# A minibinder against a gene transfer agent family protein

The binder covers a mixed surface: a helical face rich in small and nonpolar residues, some adjoining strands, and a proline-containing loop that leads into another helix. This surface belongs to the target, a gene transfer agent family protein from Methylobacteriaceae. The binder has 70 residues and meets it with helices 1, 3 and 4.

Target sequence: MSRTAHVAFFGDHDHTFDLAKPELIRELENLTGVGIGALVGRVIETRTFFHADLEAVLRLGLIGGGVHPKPAAHLVETYLPLMPLAEVQTIAIGTLAALWFGVKPTPEHIVNEETEQ

Starting binder: SLVEYYAQQFSPEVKKKIQELGKAKDKKEADKLYDEILELILKTAPKRKIVSQISMVGIIYNMAESRLSQ

Modelled complex:
Amino acid sequence: MSRTAHVAFFGDHDHTFDLAKPELIRELENLTGVGIGALVGRVIETRTFFHADLEAVLRLGLIGGGVHPKPAAHLVETYLPLMPLAEVQTIAIGTLAALWFGVKPTPEHIVNEETEQ
Amino acid sequence: SLVEYYAQQFSPEVKKKIQELGKAKDKKEADKLYDEILELILKTAPKRKIVSQISMVGIIYNMAESRLSQ
Repeated sequence: MSRTAHVAFFGDHDHTFDLAKPELIRELENLTGVGIGALVGRVIETRTFFHADLEAVLRLGLIGGGVHPKPAAHLVETYLPLMPLAEVQTIAIGTLAALWFGVKPTPEHIVNEETEQ
Repeated sequence: SLVEYYAQQFSPEVKKKIQELGKAKDKKEADKLYDEILELILKTAPKRKIVSQISMVGIIYNMAESRLSQ
């Protein structure tokens, strides 16, 4: 698991969101019109984000997590309209915070429990 | 704050320990709280939420470590 990979329930199961690839950060900055530092600020700190910011973070996060671009777009198109905005924002915050701070690796005994089957 | 925002999404028992983690005064306290939180999540959280909740706590721990290293 990447040190910047955030796992969140989205739609019908857990998905991995990871924005660490420079090409994804660049695309996110192009789509939102601001640098990554400012985007983190407006989504997490000031709550001055556009809905399109949340959409871009989730979709590009899914792509970085290993989902192909068309399925990632389909997931977001399907589930974003079905969710309270607060839930969408929570996933976006987690994705950006994982990028900014990293995620502590899951302890090995828990990983072994998940893989025992 | 971000810690308070995340804490609201957990059960009351876990929420309390997440708030304590956000205020941890040194790495030993943060490490102890992290282990306690994971133990509670494994015992009390719905199975489908365990992995995502551990991911979220992992972020909160790193936020605490970043604060302590300043």

All structures and binding outcomes here are computed, not measured. Each round makes one or more swaps in the reference, meaning the best design so far.

## Helix 3 and the ends of the binder

Q: Round 1 tries L38W in helix 3, where the leucine rests against target P107 and I110. True or false: the variant is predicted to bind less well than the reference?

A: True, far less well. No reliable bound arrangement emerges, so there are no new contacts to inspect. Tryptophan is probably too bulky for this spot.

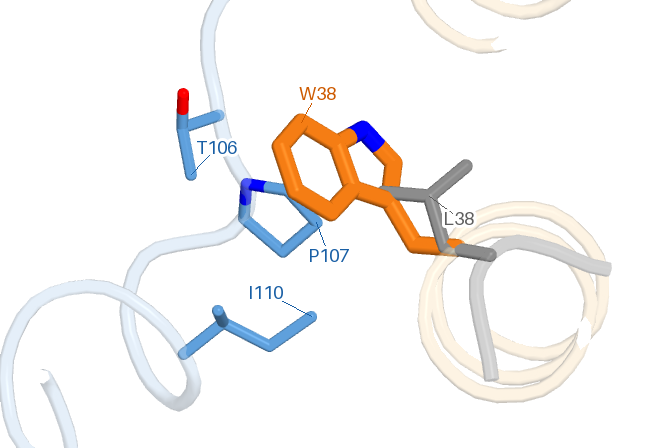
Binder swap L38W beside target T106, P107 and I110, with the old side chain gray, the new one orange and target residues blue. Dashes in these pictures mark polar contacts in a single prediction; the text goes by what most predictions agree on, which may be fewer bonds.

Q: Binder S66, in helix 4, only grazes target F101. Would S66A, in round 2, be a step backward?

A: No, the prediction is more like standing still. Alanine makes no lasting contact with the target, which suggests that the serine hydroxyl contributes little. The reference keeps S66.

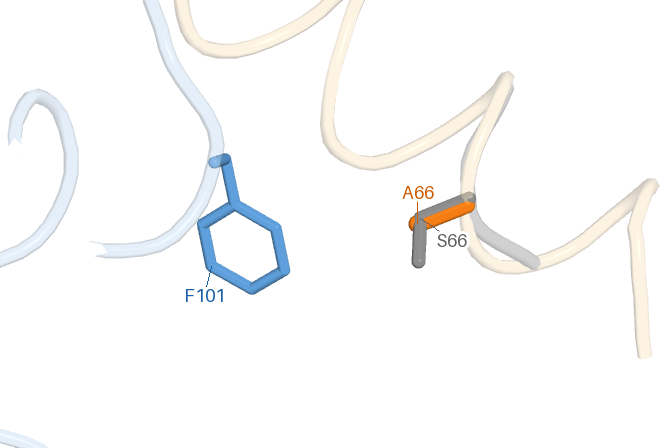
Binder swap S66A beside target F101.

Q: Round 3 tries Y5F in helix 1. The tyrosine lies against target T90 and I93 and hydrogen-bonds to T90. What, in short, is the predicted consequence?

A: Essentially unaltered binding, and the swap is not kept. Phenylalanine loses the hydrogen bond but still meets both residues, so the ring seems sufficient.

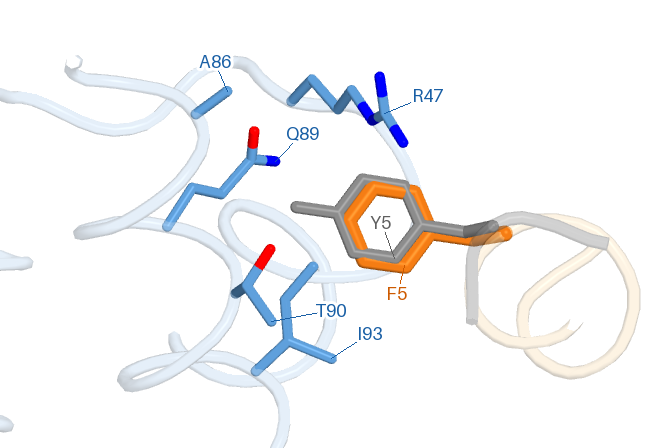
Binder swap Y5F near target R47, T90 and I93.

## Along the target's loop and strands

Q: Binder I54, in helix 4, leans on T106 in the target's loop. Is predicted binding preserved, improved or reduced following I54K in round 4?

A: Reduced. Lysine makes only glancing contact with target T106. A flexible, charged chain is probably a poor substitute for isoleucine's compact nonpolar surface.

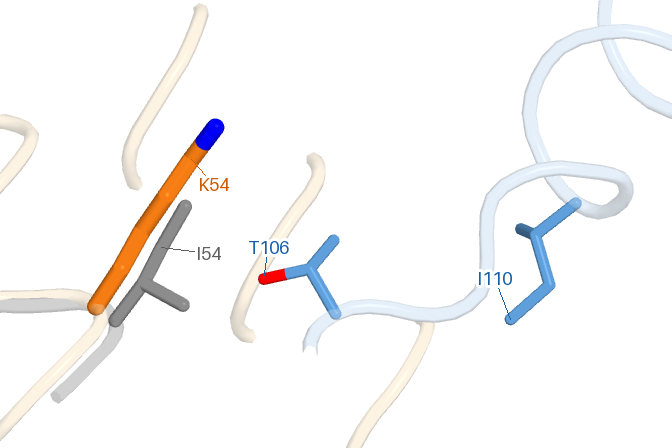
Binder swap I54K beside target T106 and I110.

Q: Binder S55 sits against target V7 and hydrogen-bonds to its backbone and to target H6. Does round 5's S55W variant hold on more tightly?

A: Seemingly not; its predicted grip loosens greatly, and it cannot be placed on the target with confidence. The large ring likely crowds a site where a small hydroxyl can reach polar partners.

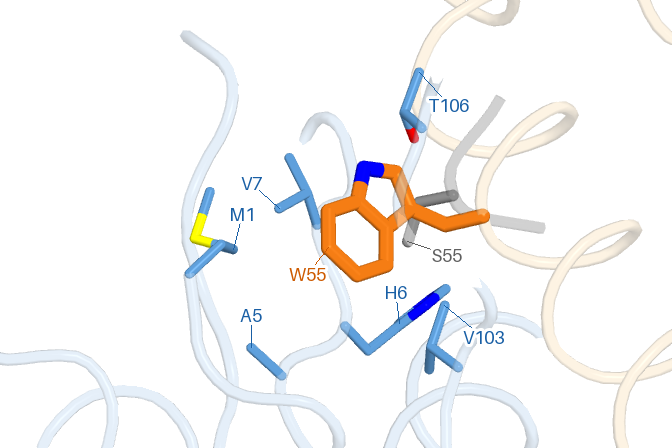
Binder swap S55W among target H6, V7, V103 and T106.

Q: Round 6 puts L38K at the leucine that touches target P107 and I110. True or false: predicted binding falls below that of the reference?

A: True. Lysine only skims those residues, and binder Y34 loses contact with target P107, although binder N62 gains target V103. A charge seems ill suited to this nonpolar patch.

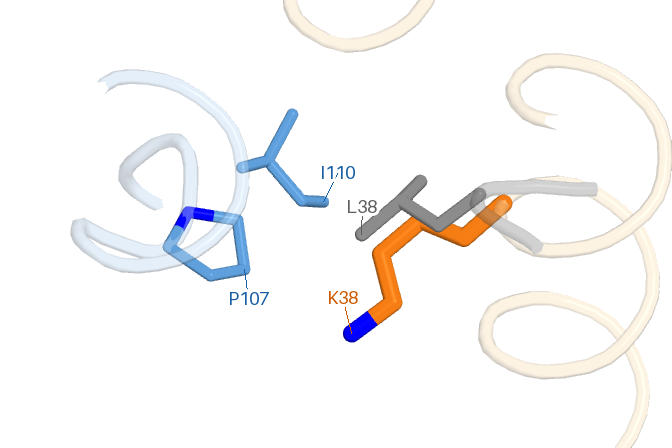
Binder swap L38K beside target P107 and I110.

Q: Binder R48, in helix 4, just brushes target D14. Would R48H set the binder back in round 7?

A: No, predicted binding stays about level, and R48 remains. Histidine lightly touches target F9 and D14. Neither side chain engages closely, which may explain the tolerance.

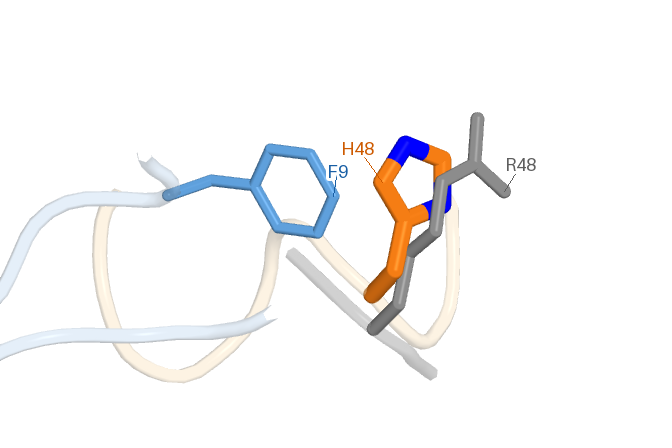
Binder swap R48H beside target F9.

## The face of helix 4

Q: Round 8 combines S55R+G58Y+I59Y. Binder S55 hydrogen-bonds to target H6 and V7, binder G58 shares a backbone hydrogen bond with target K104, and binder I59 nestles among target H6, G94, A97, A98 and V103. How would you summarise the predicted effect?

A: Greatly reduced binding, with no dependable picture of the complex. Three larger side chains probably overfill a closely fitted face, but this round cannot divide the blame among them.

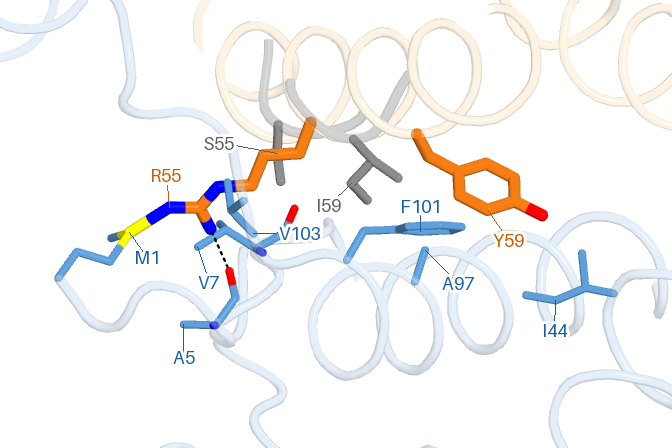
Binder swaps I59Y and S55R near target V7, A97, F101 and V103.

Q: Binder S52 makes faint contact with target V7, A8 and F9. Does S52Q, in round 9, preserve, improve or reduce predicted binding?

A: It improves it greatly, and this variant becomes the reference. Glutamine settles against target A8, while binder L2, R48 and V51 gain contacts with target F101, F9 and D14, respectively. Binder Y6 loses its hydrogen bond to the target G94 backbone, and binder I59 and N62 no longer press against target H6 and F101, respectively. The longer polar side chain may bridge a gap and seat helix 4 better against the strands.

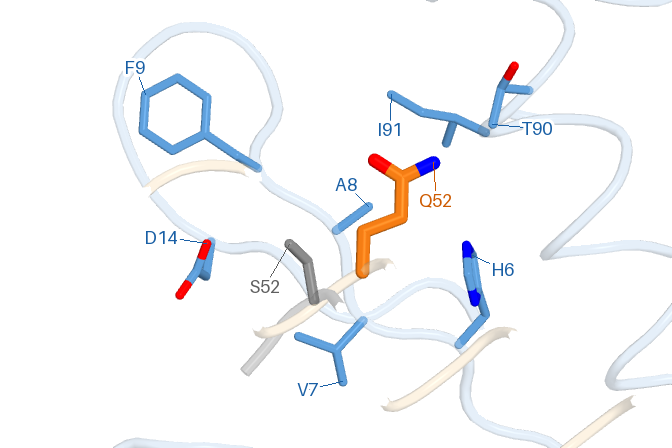
Binder swap S52Q among target V7, A8, F9 and D14.

Q: In the new reference, binder M56 rests on target T90. Does the M56R variant of round 10 grip the target more firmly?

A: Seemingly not; predicted binding is far weaker, and no trustworthy bound position is found. Arginine may force a bulky, charged group into a space that suits neutral methionine.

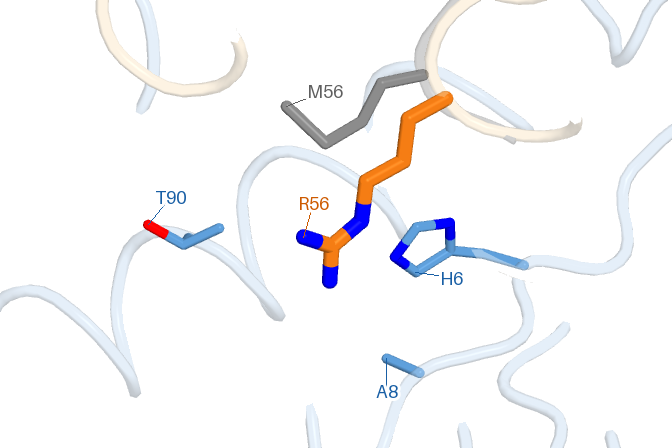
Binder swap M56R near target H6, A8 and T90.

## Against the target's helices

Q: Round 11 combines Y6F+D35E+Y61R. Binder Y6 touches target I93, binder D35 has no consistent partner, and binder Y61 lies along target K104. True or false: the variant is expected to bind less well than the reference?

A: False; it is predicted to bind better, and all three swaps enter the reference. Binder F6 covers target I93, G94 and A97, and binder E35 hydrogen-bonds to target H109. Binder R61 stays against target K104 despite their like charges.

Elsewhere, binder Q9 and E39 meet target T90 and I110, respectively. Binder Y34 gains a hydrogen bond to the target P105 backbone, while binder N62 loses one to the target G102 backbone. Closer ring packing and glutamate's longer reach are plausible reasons for the gain, but no swap is tested alone.

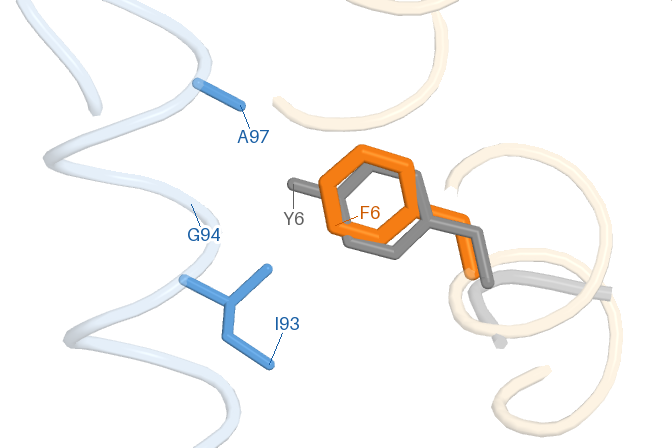
Binder swap Y6F beside target I93, G94 and A97.

Q: Binder M63, in helix 4, lies against target F101. Would M63S be a step backward in round 12?

A: Yes, predicted binding worsens. Serine still contacts target F101, and binder L2 and N62 gain target A97 and F101, respectively. The contacts alone do not explain the loss, though a small polar group probably covers an aromatic ring less well.

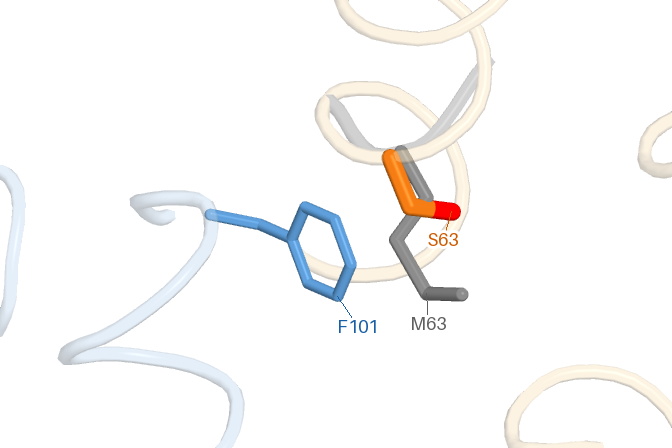
Binder swap M63S beside target F101.

Q: Round 13 tries E39L in helix 3. The glutamate touches target I110 and sits near the like charge of target E113. In brief, what happens to predicted binding?

A: It is reduced. Leucine keeps the contact with target I110 and removes the charge, while binder N62 loses target V103. These changes offer no clear cause, but they show that removing an apparent repulsion need not help.

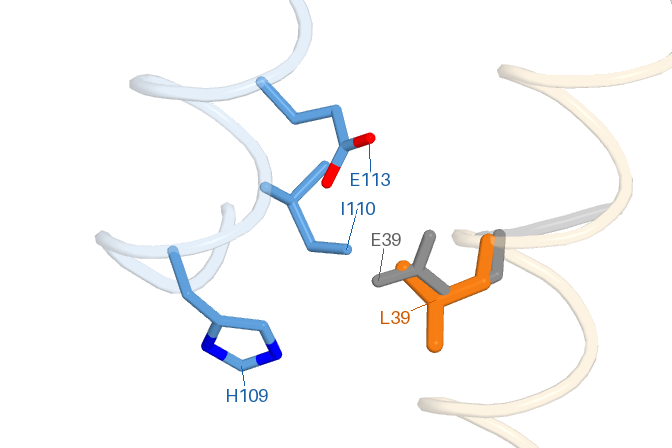
Binder swap E39L near target H109, I110 and E113.

Q: Binder V51, in helix 4, contacts target V7 and D14. Is predicted binding preserved, improved or reduced after V51K in round 14?

A: Improved, and V51K joins the reference. Lysine keeps both contacts and also reaches target E114. Its length and positive charge plausibly suit these acidic neighbours, although this model shows no salt bridge.

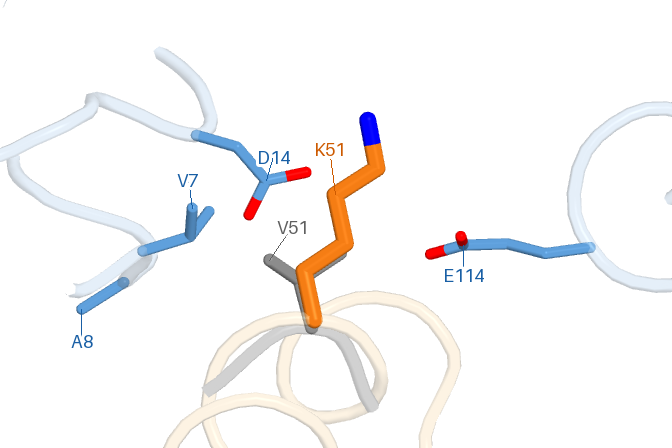
Binder swap V51K among target V7, A8, D14 and E114.

Q: Binder I59 now fits against target G94, A97, A98 and V103. Does round 15's I59Y variant hold on more tightly?

A: Seemingly not; its modelled grip is far looser. Yet tyrosine keeps those partners and hydrogen-bonds to target H6. Binder Q9 and Q52 gain hydrogen bonds to target T90 and H6, respectively, and binder K51 forms a salt bridge with target D14.

Against this, binder F6 and Q9 lose their respective packing with target G94 and T90, and binder Y34 loses a hydrogen bond to the target K104 backbone. The larger ring may disturb the fit more than the new bonds can repay.

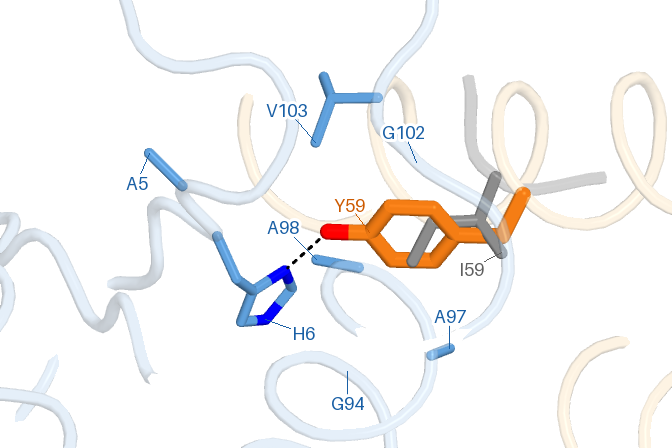
Binder swap I59Y among target H6, G94, A97, A98 and V103.

## The strand side and the loop side

Q: Round 16 tries R48K, where the arginine now leans on target F9. True or false: the variant is predicted to bind less well than the reference?

A: False; it is predicted to bind about as well, and the reference stands. Lysine also rests on target F9. Together with R48H, this suggests that nothing unique to arginine is needed here.

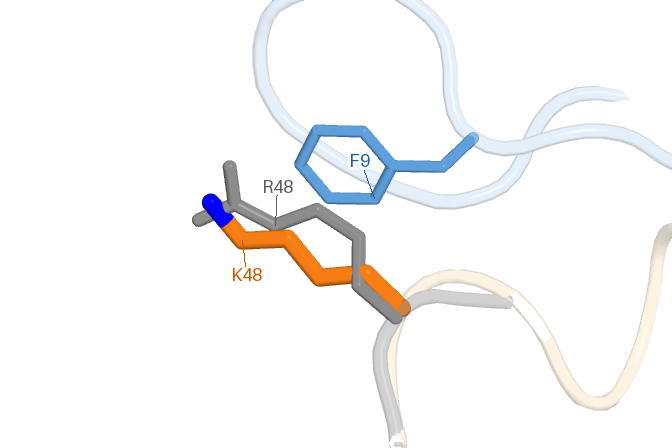
Binder swap R48K beside target F9.

Q: Binder L38 still sits against target P107 and I110. Would L38V, in round 17, move the design backward?

A: Yes, predicted binding worsens. Valine only grazes target I110. Binder Y34 and E35 lose their hydrogen bonds to target K104 and H109, respectively, although binder K51 gains a salt bridge with target D14 and binder E39 is no longer close to target E113. Valine may be too short to cover the patch in this setting.

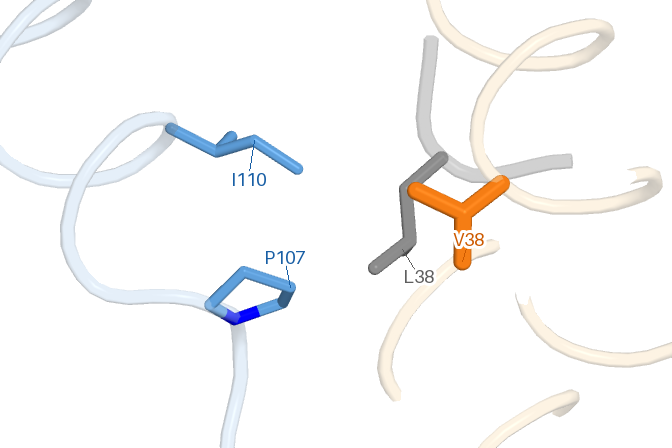
Binder swap L38V beside target P107 and I110.

Q: Round 18 combines Y34H+L38V+R48K. Binder Y34 touches target K104 and P107 and hydrogen-bonds to the target backbone at K104 and P105. Binder L38 meets target P107 and I110, and binder R48 meets target F9. What is the predicted consequence overall?

A: Roughly unaltered binding, so these swaps are not kept. Binder H34 retains only packing against target K104, binder V38 skims target T106 and I110, and binder K48 stays on target F9.

Binder K51 gains a salt bridge with target D14, and binder N62 gains packing with target F101 and a hydrogen bond to the target G102 backbone. Binder L2, Y5 and E39 part from target F101, R47 and E113, respectively. The accompanying swaps seem to offset the cost of L38V, but the contacts do not show how.

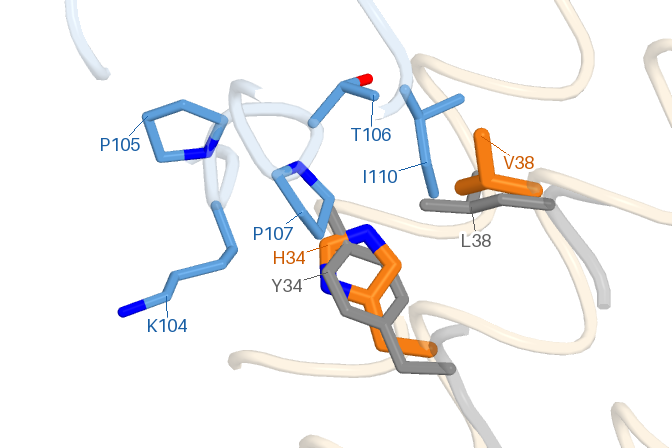
Binder swaps Y34H and L38V near target K104, P105, P107 and I110.

## The whole interface

The best design is the reference from round 14, carrying Y6F+D35E+V51K+S52Q+Y61R. It is predicted to bind far better than the starting binder, and its interface is modelled with confidence.

Final binder: SLVEYFAQQFSPEVKKKIQELGKAKDKKEADKLYEEILELILKTAPKRKIKQQISMVGIIRNMAESRLSQ

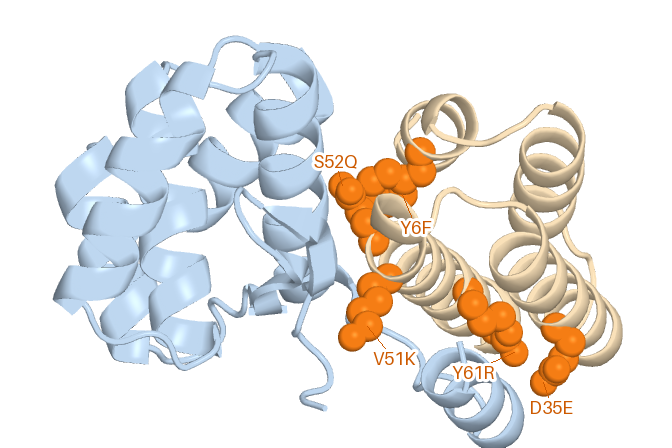
The final complex, with the target pale blue, the binder pale orange and side chains that differ from the start shown as orange spheres.

The predictions favor a closely fitted helix 4, with nonpolar side chains at binder I54, M56, I59 and M63 and a small hydrogen-bonding one at S55. Binder G58 bonds to the target backbone, though it is never changed alone. Toward the target's strands, they favor longer side chains: glutamine at binder position 52, and lysine at 51 near target D14 and E114.

On helix 3, leucine at binder position 38 suits target P107 and I110 best of the single swaps tried, and glutamate fares better than leucine at 39. On helix 1, aromatic rings at 5 and 6 cover the target's helical face. Binder F6, E35 and R61 are favored as a set, while positions 5, 48 and 66 tolerate the modest changes tried.

The predictions argue against large rings at binder positions 38, 55 and 59, positive charges at 38, 54 and 56, and lone swaps to valine at 38 or serine at 63. On this surface, extra contacts do not appear to make up for a side chain that fits poorly.